User: How can a minibinder cover a patch where greasy leucines, prolines and tyrosines lie among charged side chains that prefer water? My target is a DUF2249 domain-containing protein from Gammaproteobacteria.

Target: MELRLDVRELEPPVPLERILETLEELPSDDWLKVRHSREPYPLYSLLREMGFDWSTKWQNSECIILIWHAGSPPPGDSGRRL

Starting binder: HLTALEEAIERVRNANLSEEVKELMIYLFRKMYNEMKEKGGLSDEEIRELFEEFGMFHSARVFAVEALARANQ

Here is the predicted structure of the unmutated complex.
């Protein structure tokens, strides 16, 4: 299932803290969709260290980041809503 | 003149944190800096701005504390 988190209006460091907190509770069969106002380059090292994979794309001037447990199938079937 | 990495490390050294947390934070800052500089092609000033813009001192502290807690399980 997809969990959704919108951090576009939050001030630093809250966006990264909320993402990290949510990932601690993320079930292995679920994925997190993050909507961010900017591409959070520093997040990627944290994700790697926590054992997550991710995919980033820009859509309508917002940064969309999908995050899932490394080793689980990527959310391509559900997350690719072409 | 200090680089963004040297400034981040100095802030970690001066923080009231355990030595284990400090070591993990320094490791994380070094890893982030090197990736952004070498793979991202970012200047030191751009990296400094990203560290501050995303509140990396606070976020790295949270990560280091939680990583240590999990390692002790």
């Amino acid at each position: 299932m997809e969990l959704r988190l919108d951090v576009r209006e939050l001030e630093p460091p809250v966006p990264l803290e909320r993402i990290l907190e949510t990932l601690e509770e993320l079930p292995s069969d679920d994925w997190l969709k993050v909507r961010h106002s900017r591409e959070p380059y520093p997040l990627y090292s944290l994700l790697r260290e926590m054992g997550f994979d991710w995919s980033t794309k820009w859509q309508n001037s917002e940064c969309i980041i999908l995050i899932w447990h490394a080793g689980s199938p990527p959310p391509g079937d559900s997350g690719r809503r072409l | 003149h200090l680089t963004a990495l040297e400034e981040a490390i100095e802030r970690v050294r001066n923080a009231n944190l355990s030595e284990e947390v400090k070591e993990l934070m320094i490791y994380l800052f070094r890893k982030m800096y090197n990736e952004m500089k070498e793979k991202g092609g970012l200047s030191d000033e751009e990296i400094r701005e990203l560290f501050e813009e995303f509140g990396m001192f606070h976020s790295a502290r949270v990560f280091a504390v939680e990583a240590l807690a999990r390692a002790n399980q």

Model: It has to bury nonpolar surface while leaving charges solvated or paired. All structures and binding changes here are computational predictions, not observations.

User: Binder Phe54 rests on target Arg38, Glu39, Pro40 and Pro42, and binder Glu66 sits near target Glu24. Does Phe54→Gln + Glu66→Ser reduce the hold?

Model: Yes, the predicted hold is reduced, so the start remains the parent sequence, the best so far. No reliable bound structure emerges, and neither swap can be blamed alone.

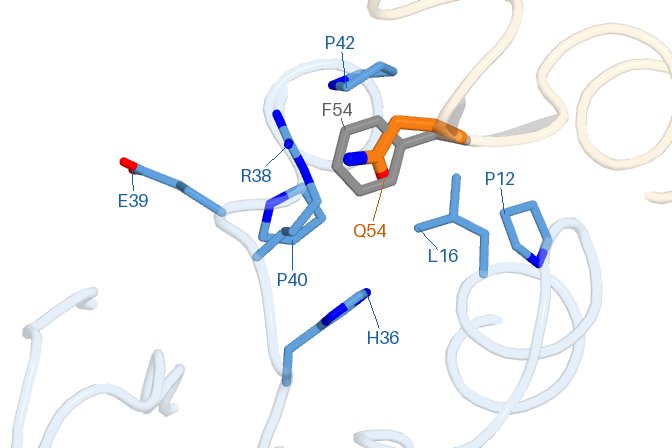
Phe54→Gln near target Arg38 and Pro42, with the old side chain gray, the new one orange and target residues blue. These views use one predicted model apiece and draw its polar contacts as dashes; the discussion ignores those that don't recur across predictions.

User: Rate Phe54→Val alone, replacing that same ring, as positive, negative or null for affinity.

Model: Negative, the model suggests. The binder's placement is uncertain, but valine may be too short to replace the ring.

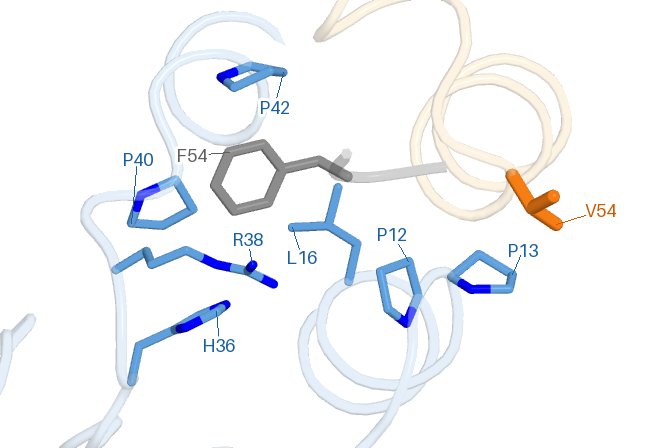
Phe54→Val overlaid on the parent's pose, near target Leu16, Arg38 and Pro42.

User: Binder Gly55, in a loop, grazes target Pro12 and Pro13. Is Phe54→Ile + Gly55→Asp worth synthesizing for tighter binding?

Model: No, it is predicted to bind worse. Without a dependable structure, losing the ring and losing glycine's flexibility both remain possible causes.

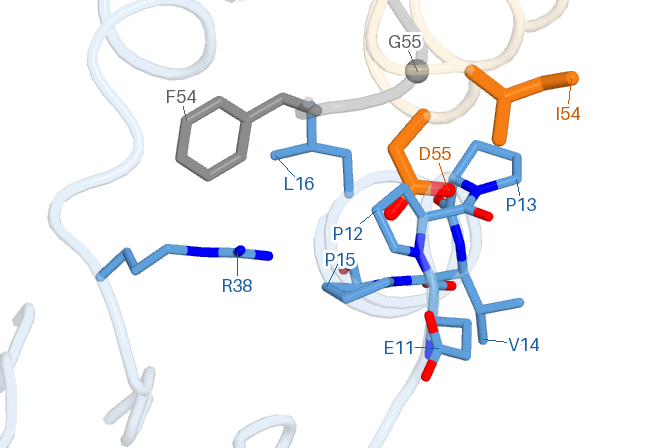
Phe54→Ile + Gly55→Asp overlaid on the parent's pose, near target Pro12, Pro13 and Arg38.

User: Binder Met32 touches target Ser45, and binder Met56 touches target Leu16 and Pro42. Should Met32→Ile + Met56→Trp improve things?

Model: No, expect a decline. The new contacts are unclear, though branched or bulky replacements may fit less easily than flexible methionine.

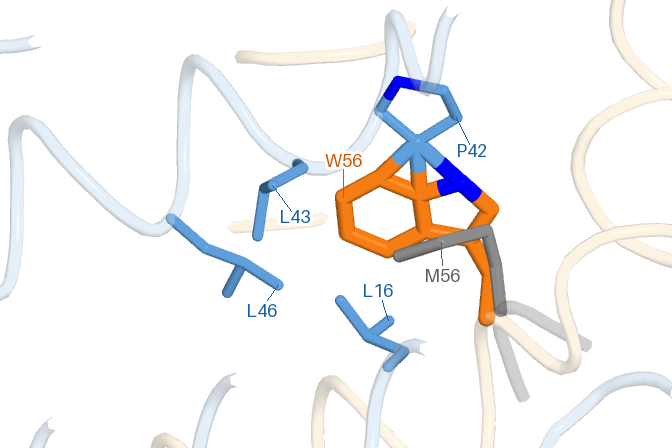
Met56→Trp beside target Leu16, Pro42 and Leu46.

User: Binder Gly40, in helix 2, has no lasting target contact. Does Gly40→Tyr loosen the hold?

Model: No, the predicted hold becomes far firmer. Tyrosine lies against target Tyr41 and Tyr44, probably burying enough aromatic surface to outweigh binder Leu28 leaving target Leu46. This becomes the parent sequence.

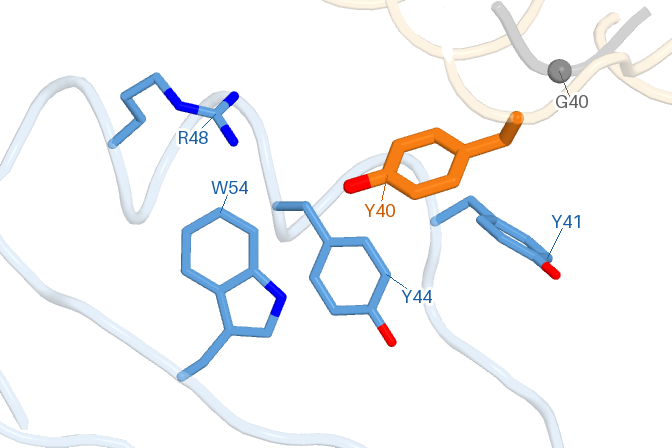
Gly40→Tyr beside target Tyr41 and Tyr44.

User: Binder Phe54 now also reaches target Leu16 and His36. Rate Phe54→Val in this background.

Model: Negative again, by prediction. Valine keeps only target Leu16. Although binder Phe51 picks up target Pro42, that apparently cannot replace the ring's broad coverage.

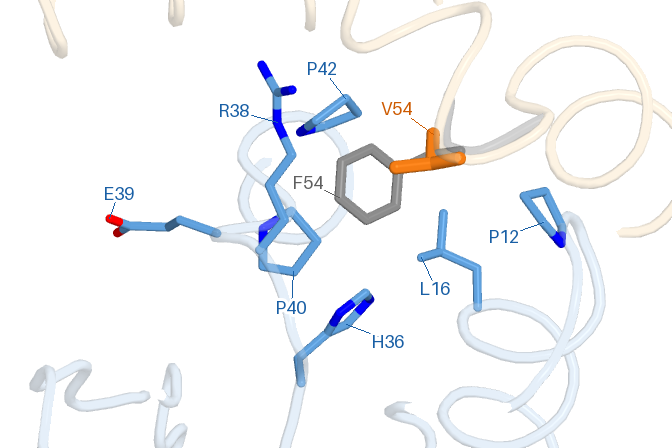
Phe54→Val among target Leu16, His36, Arg38 and Pro42.

User: Binder Lys39 sits near target Arg48, another positive charge. Is Lys39→Tyr worth making?

Model: Probably not; computed binding looks unchanged, and the parent stays. Tyrosine finds no stable partner, and the repulsion it removes may be minor.

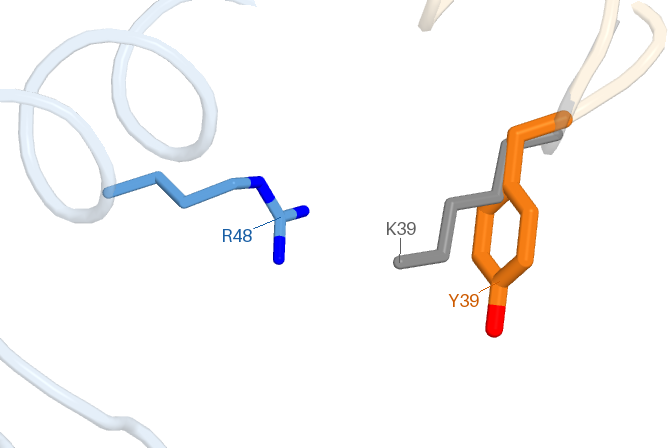
Lys39→Tyr near target Arg48.

User: Binder Glu66 faces the likewise negative target Glu24. Should we expect Glu66→Lys to help?

Model: Yes, improvement is expected. Lysine forms a salt bridge with that glutamate, plausibly turning repulsion into attraction. The swap is carried forward.

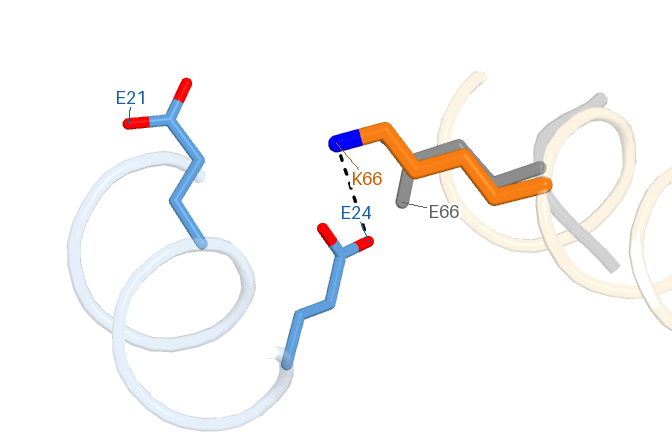
Glu66→Lys near target Glu21 and Glu24.

User: Binder Leu50 contacts target Tyr41 and Pro42, while binder Phe63 covers target Leu46 and Met50. Does Leu50→Tyr + Phe63→Ala weaken the hold?

Model: Yes, the modelled hold drops sharply. Tyrosine keeps leucine's partners and hydrogen-bonds to target Arg38, but alanine hardly reaches target Leu46. Lost nonpolar packing is a plausible cause, though this step does not separate the swaps.

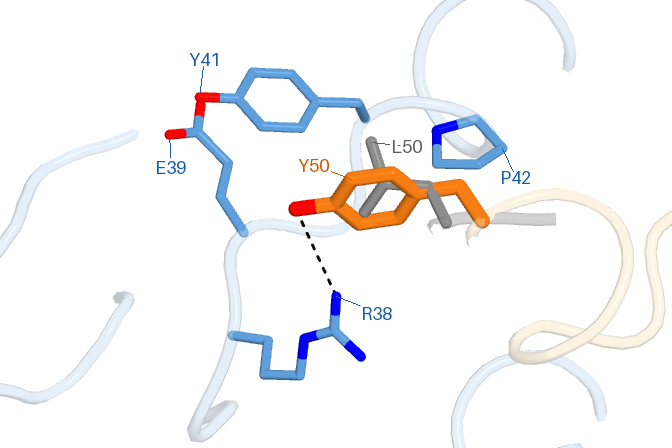
Leu50→Tyr beside target Arg38, Tyr41 and Pro42.

User: Binder Lys31 makes a salt bridge with target Glu49, and binder Ser59 touches target Leu16. Rate Lys31→Glu + Ser59→Val.

Model: Positive, the prediction says, and both join the parent sequence. Valine contacts target Pro13 and Leu16. Binder Glu31 and Glu35 each gain a hydrogen bond to target Ser45 involving backbone atoms. Together these gains may offset trading the bridge for a like charge beside target Glu49.

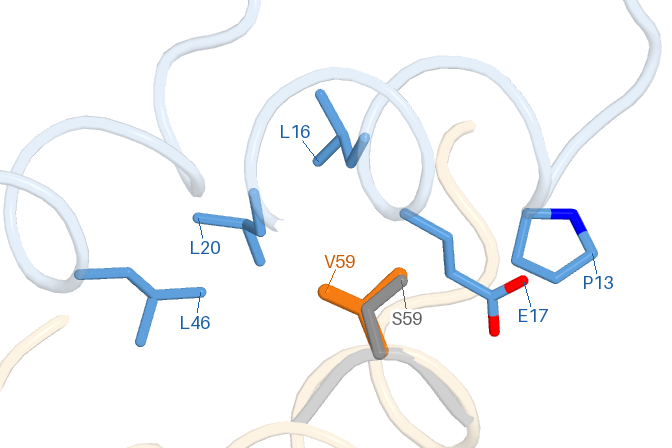
Ser59→Val beside target Pro13 and Leu16.

User: Binder Tyr27 hydrogen-bonds to target Glu49; binder Glu35 bonds to target Ser45 and pairs with target Arg48. Is Tyr27→Asn + Glu35→Phe worth synthesizing?

Model: Probably not; predicted binding is about level, so neither is kept. Phenylalanine spreads over target Tyr44, Ser45, Arg48 and Trp54, while asparagine loses touch with the target. New packing may simply balance lost polar bonds.

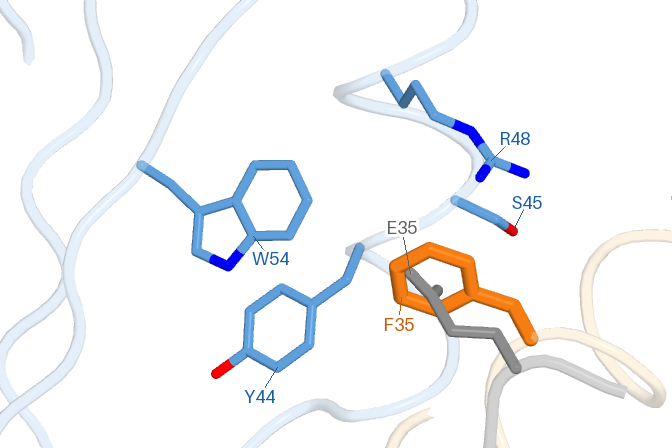
Glu35→Phe among target Tyr44, Ser45, Arg48 and Trp54.

User: Binder Phe63 now lies on target Leu46, Glu49 and Met50. Would Phe63→Asp improve the binder?

Model: No, expect a steep decline. Aspartate gives up that packing and sits near negative target Glu17, and binder Glu31 loses its hydrogen bond. Uncovered greasy surface and repulsion probably both contribute.

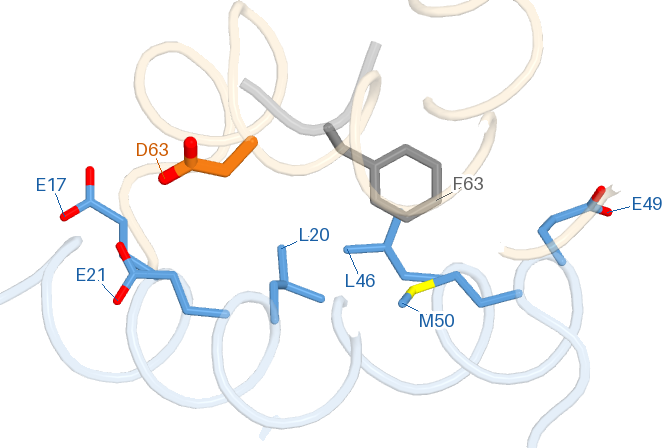
Phe63→Asp near target Glu17, Leu46 and Met50.

User: Binder Glu35 still engages target Ser45 and Arg48, and binder Leu50 target Tyr41 and Pro42. Does Glu35→Tyr + Leu50→Gln reduce the hold?

Model: No, the computed hold becomes firmer, making this the parent sequence. Tyrosine settles against target Tyr44, Arg48 and Trp54. Glutamine retains leucine's contacts and adds a hydrogen bond to the backbone of target Tyr41. Either swap, or both, could supply the gain.

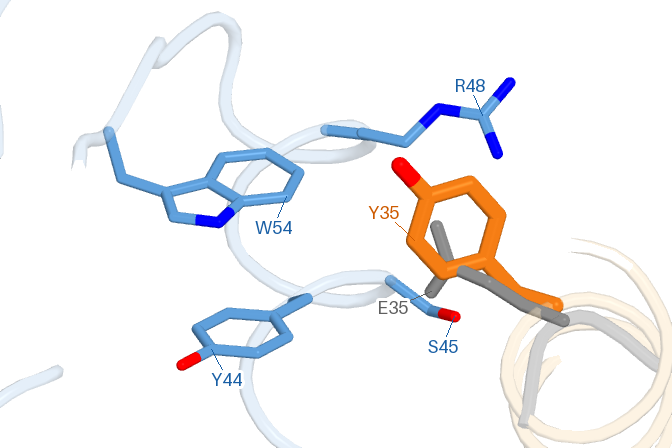
Glu35→Tyr beside target Tyr44, Arg48 and Trp54.

User: Binder Met56 spans target Leu16 and Pro42. Rate Met56→Asp.

Model: Strongly negative in the model. Aspartate keeps only target Pro42, and binder Val59 loses target Pro13. Placing a charge on this nonpolar patch likely carries a heavy cost in shedding water.

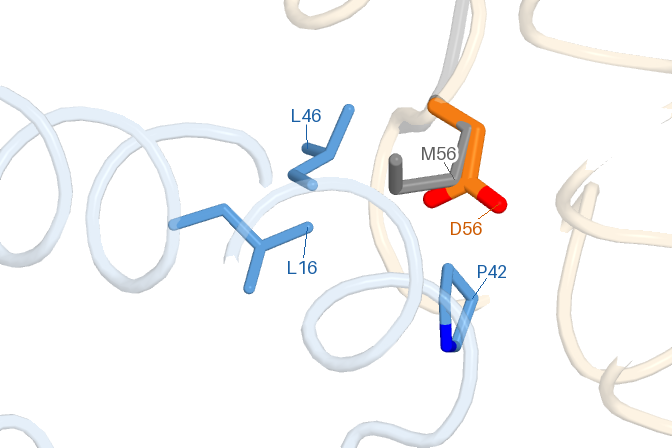
Met56→Asp near target Leu16, Pro42 and Leu46.

User: Binder His58 leans on target Pro13. Is His58→Ile worth making?

Model: Probably not; modelled binding looks unchanged, and the parent stands. Isoleucine touches the same proline, suggesting that either side chain suffices.

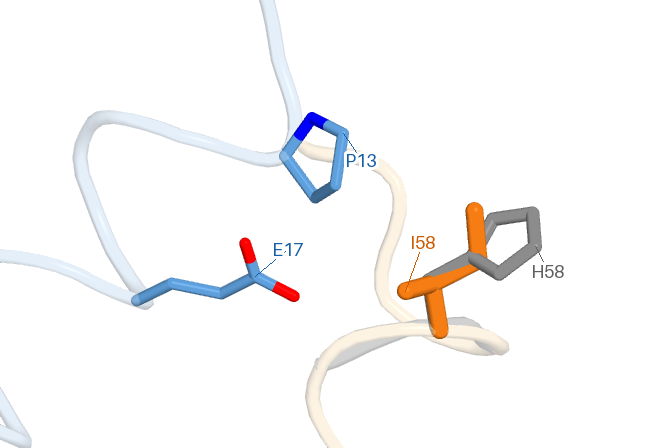
His58→Ile near target Pro13 and Glu17.

User: Binder Met36 contacts target Tyr41 and Pro42, and binder Glu53 forms a salt bridge with target Arg38. Should Met36→Tyr + Glu53→Val help?

Model: No, expect a large decline. Tyrosine hydrogen-bonds to the backbone of both of methionine's partners, but valine touches the arginine without pairing its charge. Binder Tyr35 also loses target Tyr44, and binder Glu31 its hydrogen bond. The missing bridge or crowding by the new ring could be responsible.

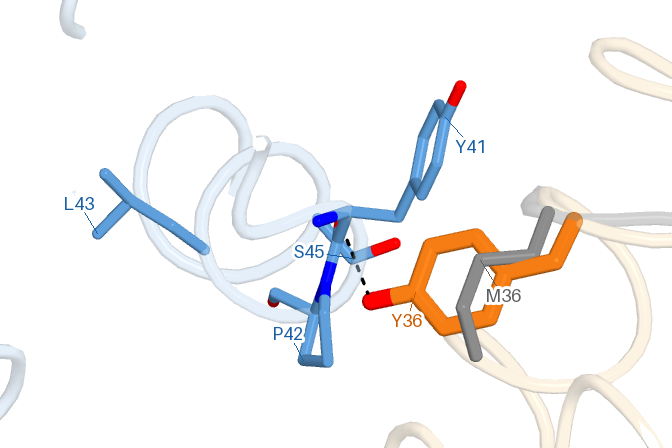
Met36→Tyr beside target Tyr41 and Pro42.

User: Binder Phe54 covers target Leu16, Arg38, Glu39, Pro40 and Pro42; binder Phe63 covers target Leu46, Glu49 and Met50. Does Phe54→Trp + Phe63→Ile weaken the hold?

Model: Yes, the predicted hold is reduced. Tryptophan adds target Pro15 and His36 but drops Glu39, while isoleucine touches target Leu20 and Leu46. Poorer shape matching at either position may explain this step.

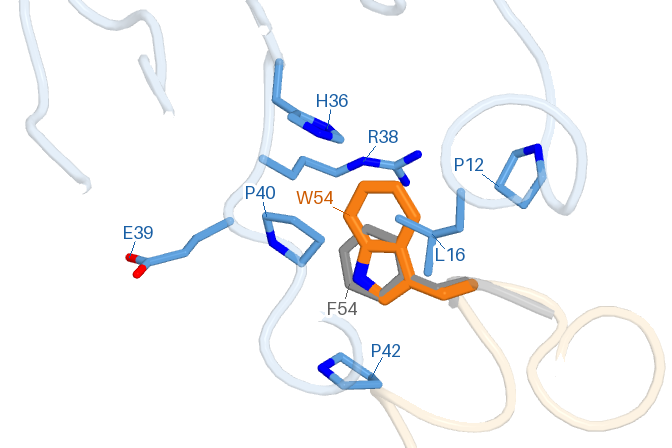
Phe54→Trp among target Leu16, His36, Arg38 and Pro42.

User: Which design ranks best, and what does this target want?

Model: The best carries Lys31→Glu + Glu35→Tyr + Gly40→Tyr + Leu50→Gln + Ser59→Val + Glu66→Lys. It is predicted to bind far better than the start, with a confidently modelled interface.

Best binder: HLTALEEAIERVRNANLSEEVKELMIYLFREMYNYMKEKYGLSDEEIREQFEEFGMFHVARVFAVKALARANQ

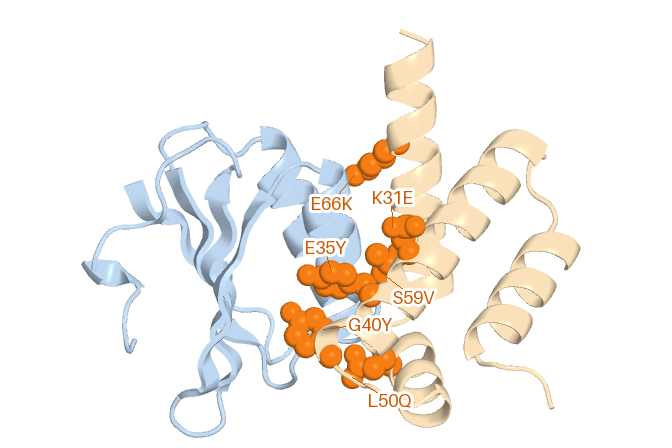
The whole complex, with the target pale blue, the binder pale orange and side chains changed from the start as orange spheres.

The predictions favor a nonpolar core of binder Phe54, Met56 and Phe63 over target Leu16, Pro42, Leu46 and Met50. They also favor binder Tyr40 against target Tyr41 and Tyr44, and a positive charge at binder position 66 facing target Glu24.

Binder Tyr35 with Gln50, and Glu31 with Val59, are supported only as pairs. Keeping binder Met36 and the Glu53 bridge to target Arg38 looks prudent, while binder positions 39 and 58 tolerate the swaps tried. The predictions argue against shrinking binder Phe54 or putting aspartate at binder positions 56 or 63.